# Changes to a minibinder against an actinomycete NUDIX protein

The target was a NUDIX domain-containing protein from Actinomycetes.

Target sequence: MTEAGRKPRIAVAVVVRDGRVLMVRRRVAEGAGGELSWQFPAGEVEPGETAREAAVREVAEETGLVVRAVEPLGERTHPVTRRSLEYWACEVVAGTAKVRDAEELDALAWCARHEVGERVPHGLYGPVRRHLEGTLTDLRQGRPAPVGDDRRRAGPVSGEDGAGPGLGRSR

Starting binder: QKEEKKDIEDFTDEEIESVLRKYDVLPIFLKPGETTESMIKRIKKSKSFRRFFIFLFEAFKKQ

Structure prediction before any mutation:
């Protein structure tokens, strides 16, 4: 029983600047769960490449931003897809983030703490969540523009308030 | 043939090093105990790095 057909690892870049984290929204087919398309920049690790290097490359290819991957935040295996994910904390070196891969991405945003919660309602991988809790600005007192008609509230995925550390296991 | 620089081979090692230093990304590629010269020879063989480097060069040549 081999896993010889296992797909490449996925490198995930957690890019924080000025108390906000970079997120991208991937294009999805009509009728898909579009709200679930907000993600950190990410992509497959290629032959001869480390996940650290892939994280930097994917941010550049997707957004045009040059970053430096400075700290691993951990690895997990997605329980449904079985894809291996490796997360890296990144610092901005140069450039301005904008949608560069317009065929794959339709939006990007620098998100404050509460905005991440709105976009990832089921919760984050624990080490990433702890990293963001220590680095993101809480803008509750600020006046963020209401998202207007693009409310990206999680909708009614509620019902699991203790979902912090459970990565796909019930409990 | 001086059309577009589309491959790492269109750059000297010195040019490659200069771009990496300009944008302060050398540390992510340098292995422990490795010289910059050794690192450049190694990463020039990587398809991923070649793609990243061309992007880096083109994205910032106006700035």
């Amino acid at each position: 029983m081999t896993e010889a057909g296992r797909k490449p690892r996925i490198a995930v870049a957690v890019v924080v600047r000025d108390g906000r984290v970079l997120m991208v929204r991937r294009r999805v087919a009509e009728g898909a769960g579009g709200e679930l398309s907000w993600q950190f920049p990410a992509g497959e690790v290629e032959p001869g490449e480390t996940a650290r290097e892939a994280a930097v490359r994917e941010v550049a290819e997707e957004t045009g931003l040059v970053v430096r991957a400075v700290e691993p935040l951990g690895e997990r295996t997605h329980p449904v897809t079985r894809r291996s994910l490796e997360y890296w904390a990144c610092e901005v070196v140069a450039g301005t983030a904008k949608v560069r891969d317009a065929e794959e991405l339709d939006a990007l945003a620098w998100c404050a703490r509460h905005e991440v919660g709105e976009r990832v309602p089921h919760g984050l991988y624990g080490p990433v969540r702890r990293h963001l809790e220590g680095t993101l600005t809480d803008l509750r007192q600020g006046r963020p523009a209401p998202v207007g008609d693009d409310r990206r509230r999680a909708g009614p995925v509620s019902g699991e308030d203790g979902a912090g550390p459970g990565l796909g296991r019930s409990r | 043939q001086k059309e577009e620089k589309k491959d790492i081979e269109d750059f000297t090692d010195e040019e490659i090093e200069s771009v990496l230093r300009k944008y302060d990304v050398l540390p992510i590629f340098l292995k422990p105990g490795e010289t910059t010269e050794s690192m450049i020879k190694r990463i020039k063989k990587s398809k991923s790095f070649r793609r990243f480097f061309i992007f880096l060069f083109e994205a910032f040549k106006k700035q």

All structures and outcomes here were computed, with nothing measured in a lab.

## Asp7Lys/Tyr23Leu/Asp24Gly/Ala59Val

Modeling suggested that these changes gained the binder affinity, and the variant became the baseline. Gly24 replaced a salt bridge to target Arg68 with a backbone hydrogen bond. Leu23, like the tyrosine, grazed target Val93 and Ala94, and also brushed Arg68, while Lys7 made no lasting contact. Val59 reached target Val66, which alanine had not. That added hydrophobic contact may have helped, but no change was tested alone.

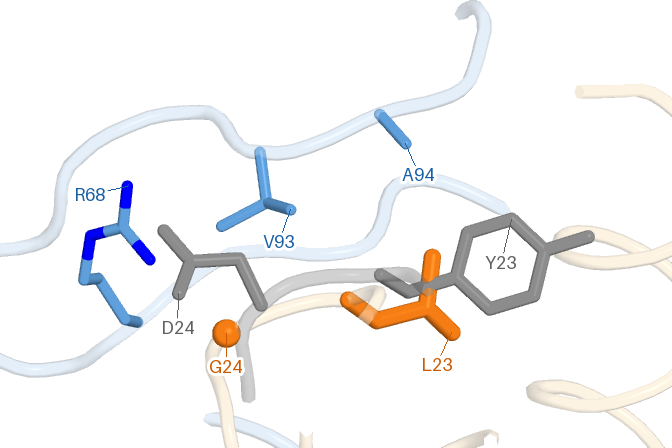
Tyr23Leu and Asp24Gly near target Arg68, Val93 and Ala94, with old side chains gray, new ones orange and target residues blue. In every panel, a dashed line is a polar contact in that particular model; the description keeps to bonds found in a majority of the models.

## Leu23Ile/Glu58Lys/Lys62Ser

The prediction placed this variant below the baseline, which stayed. Binder Leu23 had lightly touched target Arg68, Val93 and Ala94, Glu58 had no steady partner, and Lys62 had sat near the like-charged target Lys98. Removing that repulsion should have been harmless, but the new complex was too uncertain to show what caused the drop.

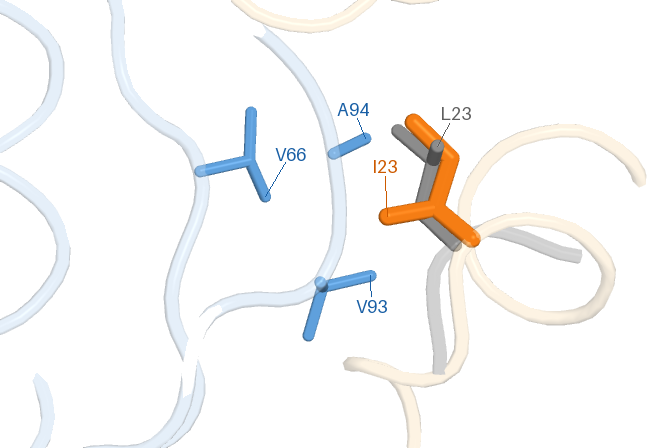
Leu23Ile beside target Val66, Val93 and Ala94.

## Ser48Arg/Phe52Glu/Phe55Trp

These changes sent predicted affinity down sharply, left no reliable pose and were dropped. Binder Phe52 had rested on target Val56, Arg57 and Ala60, a largely nonpolar patch where glutamate would probably be costly to bury. Ser48 had hydrogen-bonded to target Glu49 and touched Glu46 and Arg57, while Phe55 had lain against Glu61 and Arg100. Larger replacements could have crowded either site.

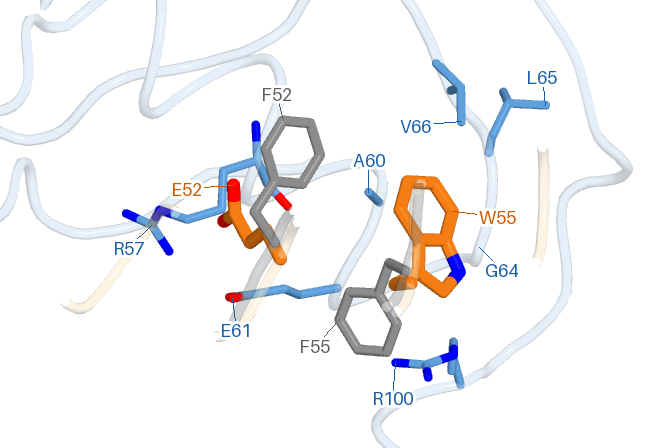
Phe55Trp and Phe52Glu laid onto the earlier pose, near target Arg57, Ala60, Glu61 and Arg100.

## Arg51Gln

Following this change, the binder was predicted to bind more weakly, so arginine stayed. It had formed salt bridges with target Glu46 and Glu61, despite lying near target Arg57. Neutral glutamine cannot form such bridges, a plausible reason for the loss in this baseline, although the variant's placement was uncertain.

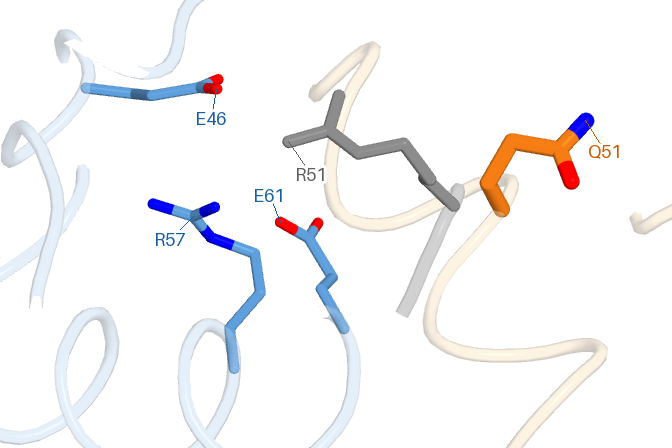
Arg51Gln with target Glu46, Arg57 and Glu61.

## Val25Leu

With Val25Leu, the binder was expected to bind far more tightly, and the change was carried forward. Valine had only skimmed target Val66 and Val67, whereas leucine settled against target Arg68. Binder Ile28 also gave up target Val56 and picked up Ala69. Leucine's extra reach probably let it use the nonpolar stem of the arginine, seating the binder's second helix better against this strand.

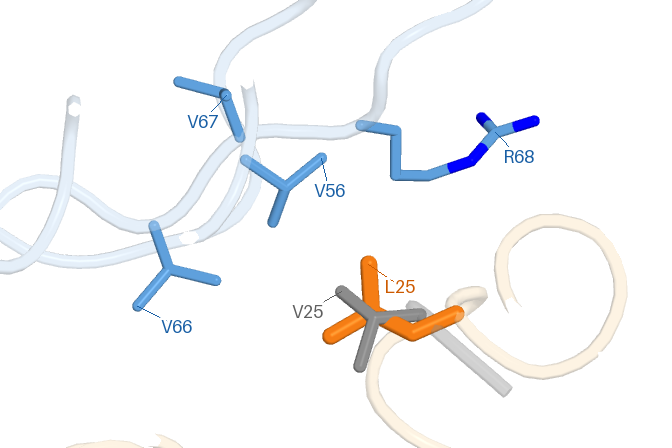
Val25Leu among target Val56, Val66, Val67 and Arg68.

## Leu23Ile/Leu25Met/Phe55Leu

The binder's modeled hold loosened greatly with these changes, and none was kept. Met25 lay on target Val56 instead of Arg68. Leu55 retained target Ala60 and Arg100 but traded Gly64 and Val66 for Glu61. Ile23 kept target Val93 and added a backbone hydrogen bond to Arg68, and binder Phe60 reached target Ala94. Those additions apparently could not offset the altered packing at positions 25 and 55.

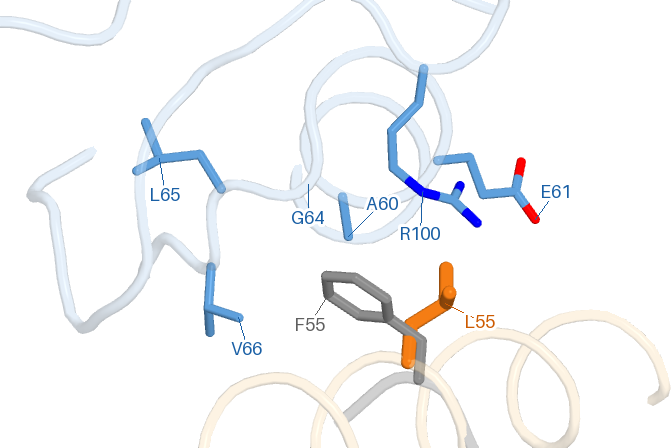
Phe55Leu near target Ala60, Glu61, Gly64, Val66 and Arg100.

## Leu23Gln/Leu25Gln/Arg51Ala/Val59Gly

Modeling suggested a large loss of affinity, and the baseline stood. Binder Leu23 had covered target Val93, Leu25 had leaned on Arg68, and Val59 had met Val66 and Ala94. Polar glutamines and a glycine would serve these hydrophobic contacts poorly, and Ala51 could not keep the salt bridges to target Glu46 and Glu61. With no dependable pose, the causes could not be separated.

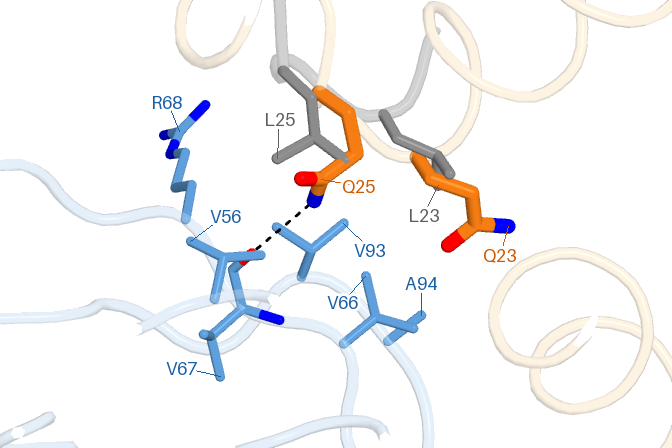
Leu25Gln and Leu23Gln near target Val66, Arg68, Val93 and Ala94.

## Leu20Phe/Arg42Lys/Ile54Leu

This variant was computed to rank above the baseline and replaced it. None of the new side chains steadily touched the target, and position 42 lost a faint contact with target Glu53. Elsewhere, binder Phe29 gained target Val56, Phe49 gained Glu49, and Ser48 hydrogen-bonded to Glu46. Binder Arg51 lost both salt bridges, along with its unfavorable closeness to target Arg57. The effect was probably indirect, perhaps a shift in how the binder's helices sat.

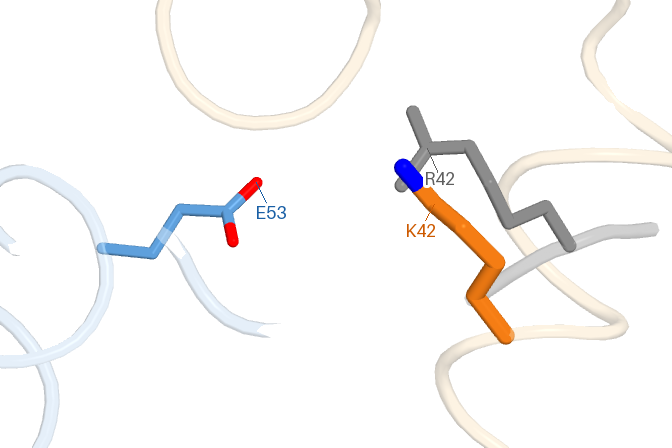
Arg42Lys and target Glu53.

## Lys2Ile/Lys44Arg/Arg51Lys

These changes left predicted affinity about steady and were not adopted. None of the three positions had a lasting target contact before or after, so a conservative swap at 51 had little to disturb. Binder Lys31 gained a hydrogen bond to the backbone of target Gly48, without evident benefit.

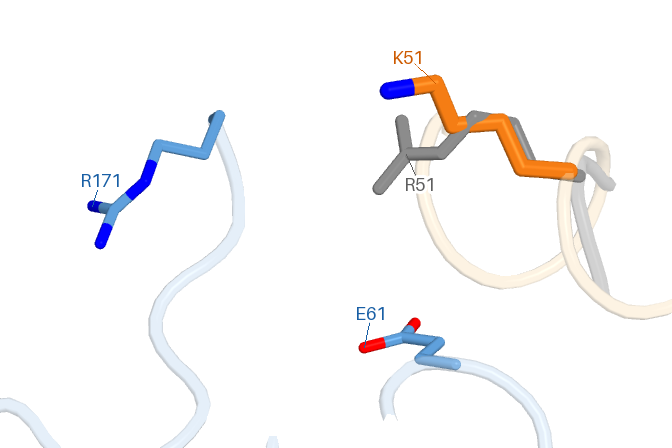
Arg51Lys with target Glu61 and Arg171.

## Gly24Tyr/Phe52Met/Leu56Met

Following these changes, modeled binding was much weaker, and the variant was discarded. Binder Phe52 had covered target Val56, Arg57 and Ala60, and Leu56 had rested on Val66. Methionine is hydrophobic but more flexible, so shape may have mattered here. Tyrosine could also have strained the binder loop where Gly24 had brushed target Arg68. No trustworthy pose emerged to test either idea.

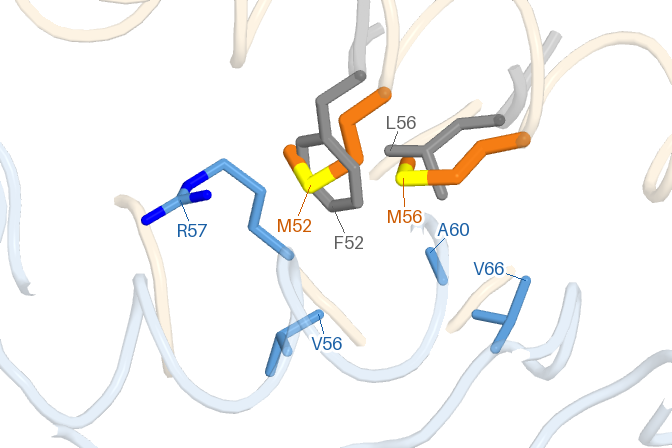
Phe52Met and Leu56Met beside target Val56, Arg57, Ala60 and Val66.

## Gln1Ser/Ser18Glu/Lys62Ala

This variant was expected to bind more tightly and became the baseline. None of these binder positions held a steady contact with the target, before or after, so the contacts did not explain the gain.

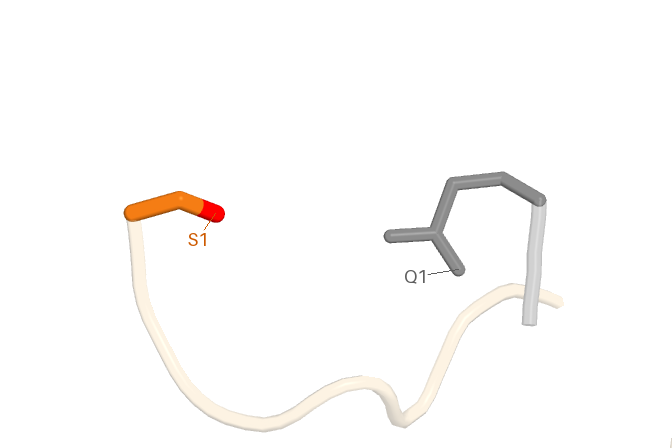
Gln1Ser with the old binder laid onto the new pose, and no target residue close enough to draw.

## Asp13Pro/Lys41Glu/Arg51Lys

With these changes, the predicted hold was essentially unchanged, as was the baseline. All three positions remained without stable target partners, and binder Leu25 added a contact with target Val56. Proline was apparently tolerated at position 13, at the start of the binder's first helix, where its missing backbone hydrogen usually matters little.

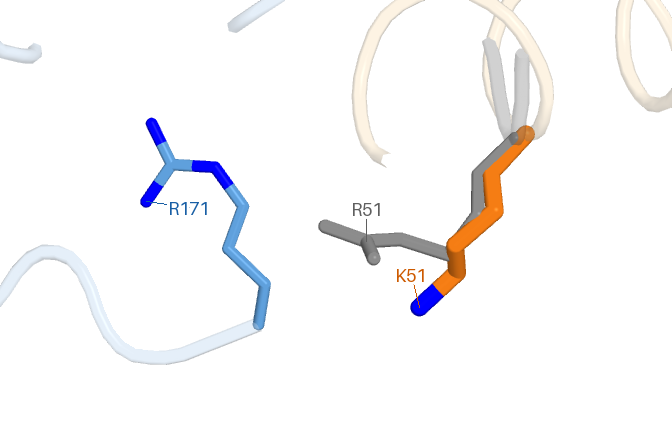
Arg51Lys and target Arg171.

## Lys22Arg/Lys47Pro/Arg51Lys

Modeling suggested that this variant lost affinity, and it was set aside. Neither the old nor the new side chains engaged the target steadily. Since Lys51 had appeared in two neutral variants and Lys22Arg was conservative, Pro47 was the likeliest cause. It may have disturbed the binder's fourth helix just before Ser48 and Phe49, which both contacted the target.

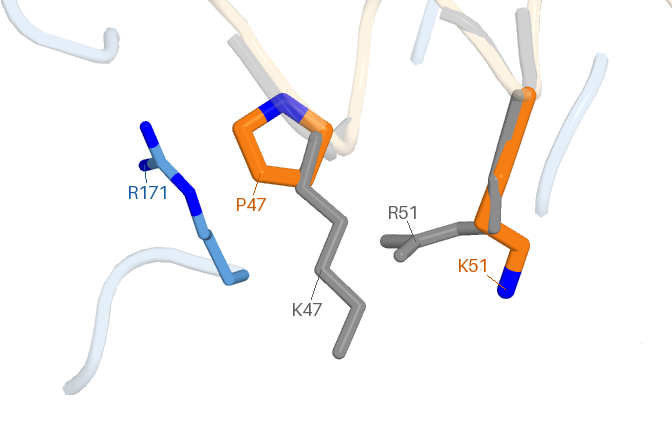
Arg51Lys and Lys47Pro, shown with target Arg171.

## Ile28Tyr/Lys31Met/Arg51Ala/Leu56Phe

The calculation put this variant far below the baseline, without a credible pose, and it went no further. Binder Ile28 had nestled among target Arg52, Glu53, Arg68 and Ala69, and Leu56 against Val66, so aromatic rings may have been too bulky. Met31 could not preserve the lysine's salt bridge to target Glu53. Arg51 had no steady contact left to lose.

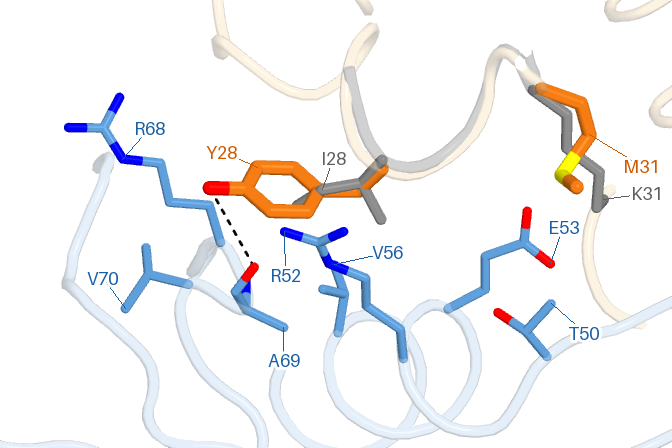
Ile28Tyr and Lys31Met near target Arg52, Glu53, Arg68 and Ala69.

## Phe29Leu/Ser48Asn/Phe52Tyr

These changes caused a steep fall in predicted affinity and were not retained. Binder Phe29 had lain across target Glu53 and Val56, and Ser48 had hydrogen-bonded to Glu46. Leucine offers less surface, asparagine changes the bond's reach, and Tyr52 might have pushed a hydroxyl into the patch around target Val56 and Ala60. The complex was too poorly defined to confirm any of this.

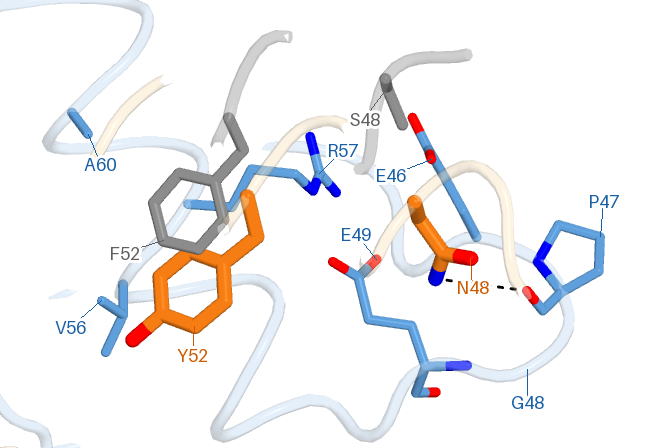
Phe52Tyr and Ser48Asn near target Glu46, Val56, Arg57 and Ala60.

## Phe29Thr/Phe49Leu/Phe55His

Following these changes, the binder was predicted to bind far more weakly, and the baseline remained. Thr29 lost target Val56 and only grazed Glu53. Leu49 lost target Glu46 and merely brushed Glu49 and Arg57. His55 kept target Gly64 and Arg100 and hydrogen-bonded to the Gly64 backbone, but lost Ala60. Binder Lys31 also lost its bridge to target Glu53. One new hydrogen bond seemingly could not replace so much aromatic packing.

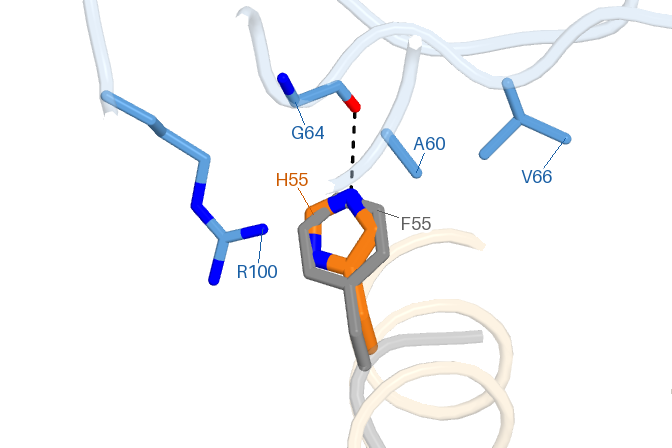
Phe55His among target Ala60, Gly64, Val66 and Arg100.

## The final design and what the predictions favored

The best design was the baseline reached with Gln1Ser/Ser18Glu/Lys62Ala. It ranked far above the start, with a confidently predicted interface.

Final binder: SKEEKKKIEDFTDEEIEEVFRKLGLLPIFLKPGETTESMIKKIKKSKSFRRFFLFLFEVFKAQ

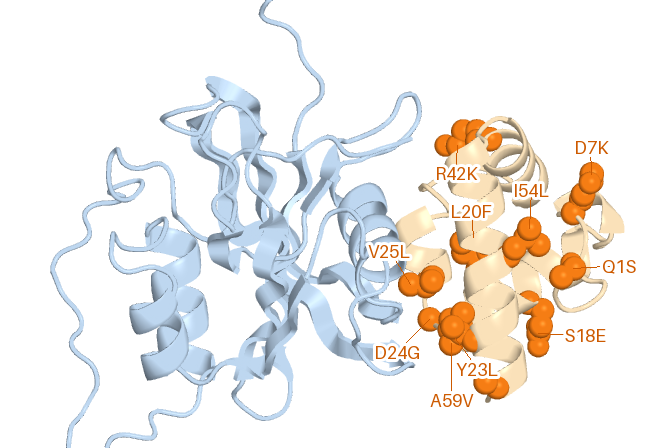
The whole final complex, with the target pale blue, the binder pale orange and side chains that differ from the start as orange spheres.

The predictions favored phenylalanines at binder positions 29, 49, 52 and 55, spread over the target surface from Glu46 and Glu49, along the helix bearing Glu53, Val56, Arg57 and Ala60, to Gly64 and Arg100. The target's strands suited aliphatic side chains: binder Leu23 on Val93, Leu25 on Arg68, Ile28 by Arg68 and Ala69, and Leu56 and Val59 on Val66. Leucine over valine at 25 was the only gain traced to a single change.

Polar support came from binder Ser48, hydrogen-bonded to target Glu46, and Lys31, paired with target Glu53. A positive charge at binder position 51 seemed useful while it reached the target's glutamates, but later gains came without those bridges.

The predictions argued against replacing the four phenylalanines, putting polar residues or methionine in place of the contacting leucines, adding bulk at 24, 28, 48 or 56, and placing proline at 47. All of those changes came in combinations, so each warning remains an inference.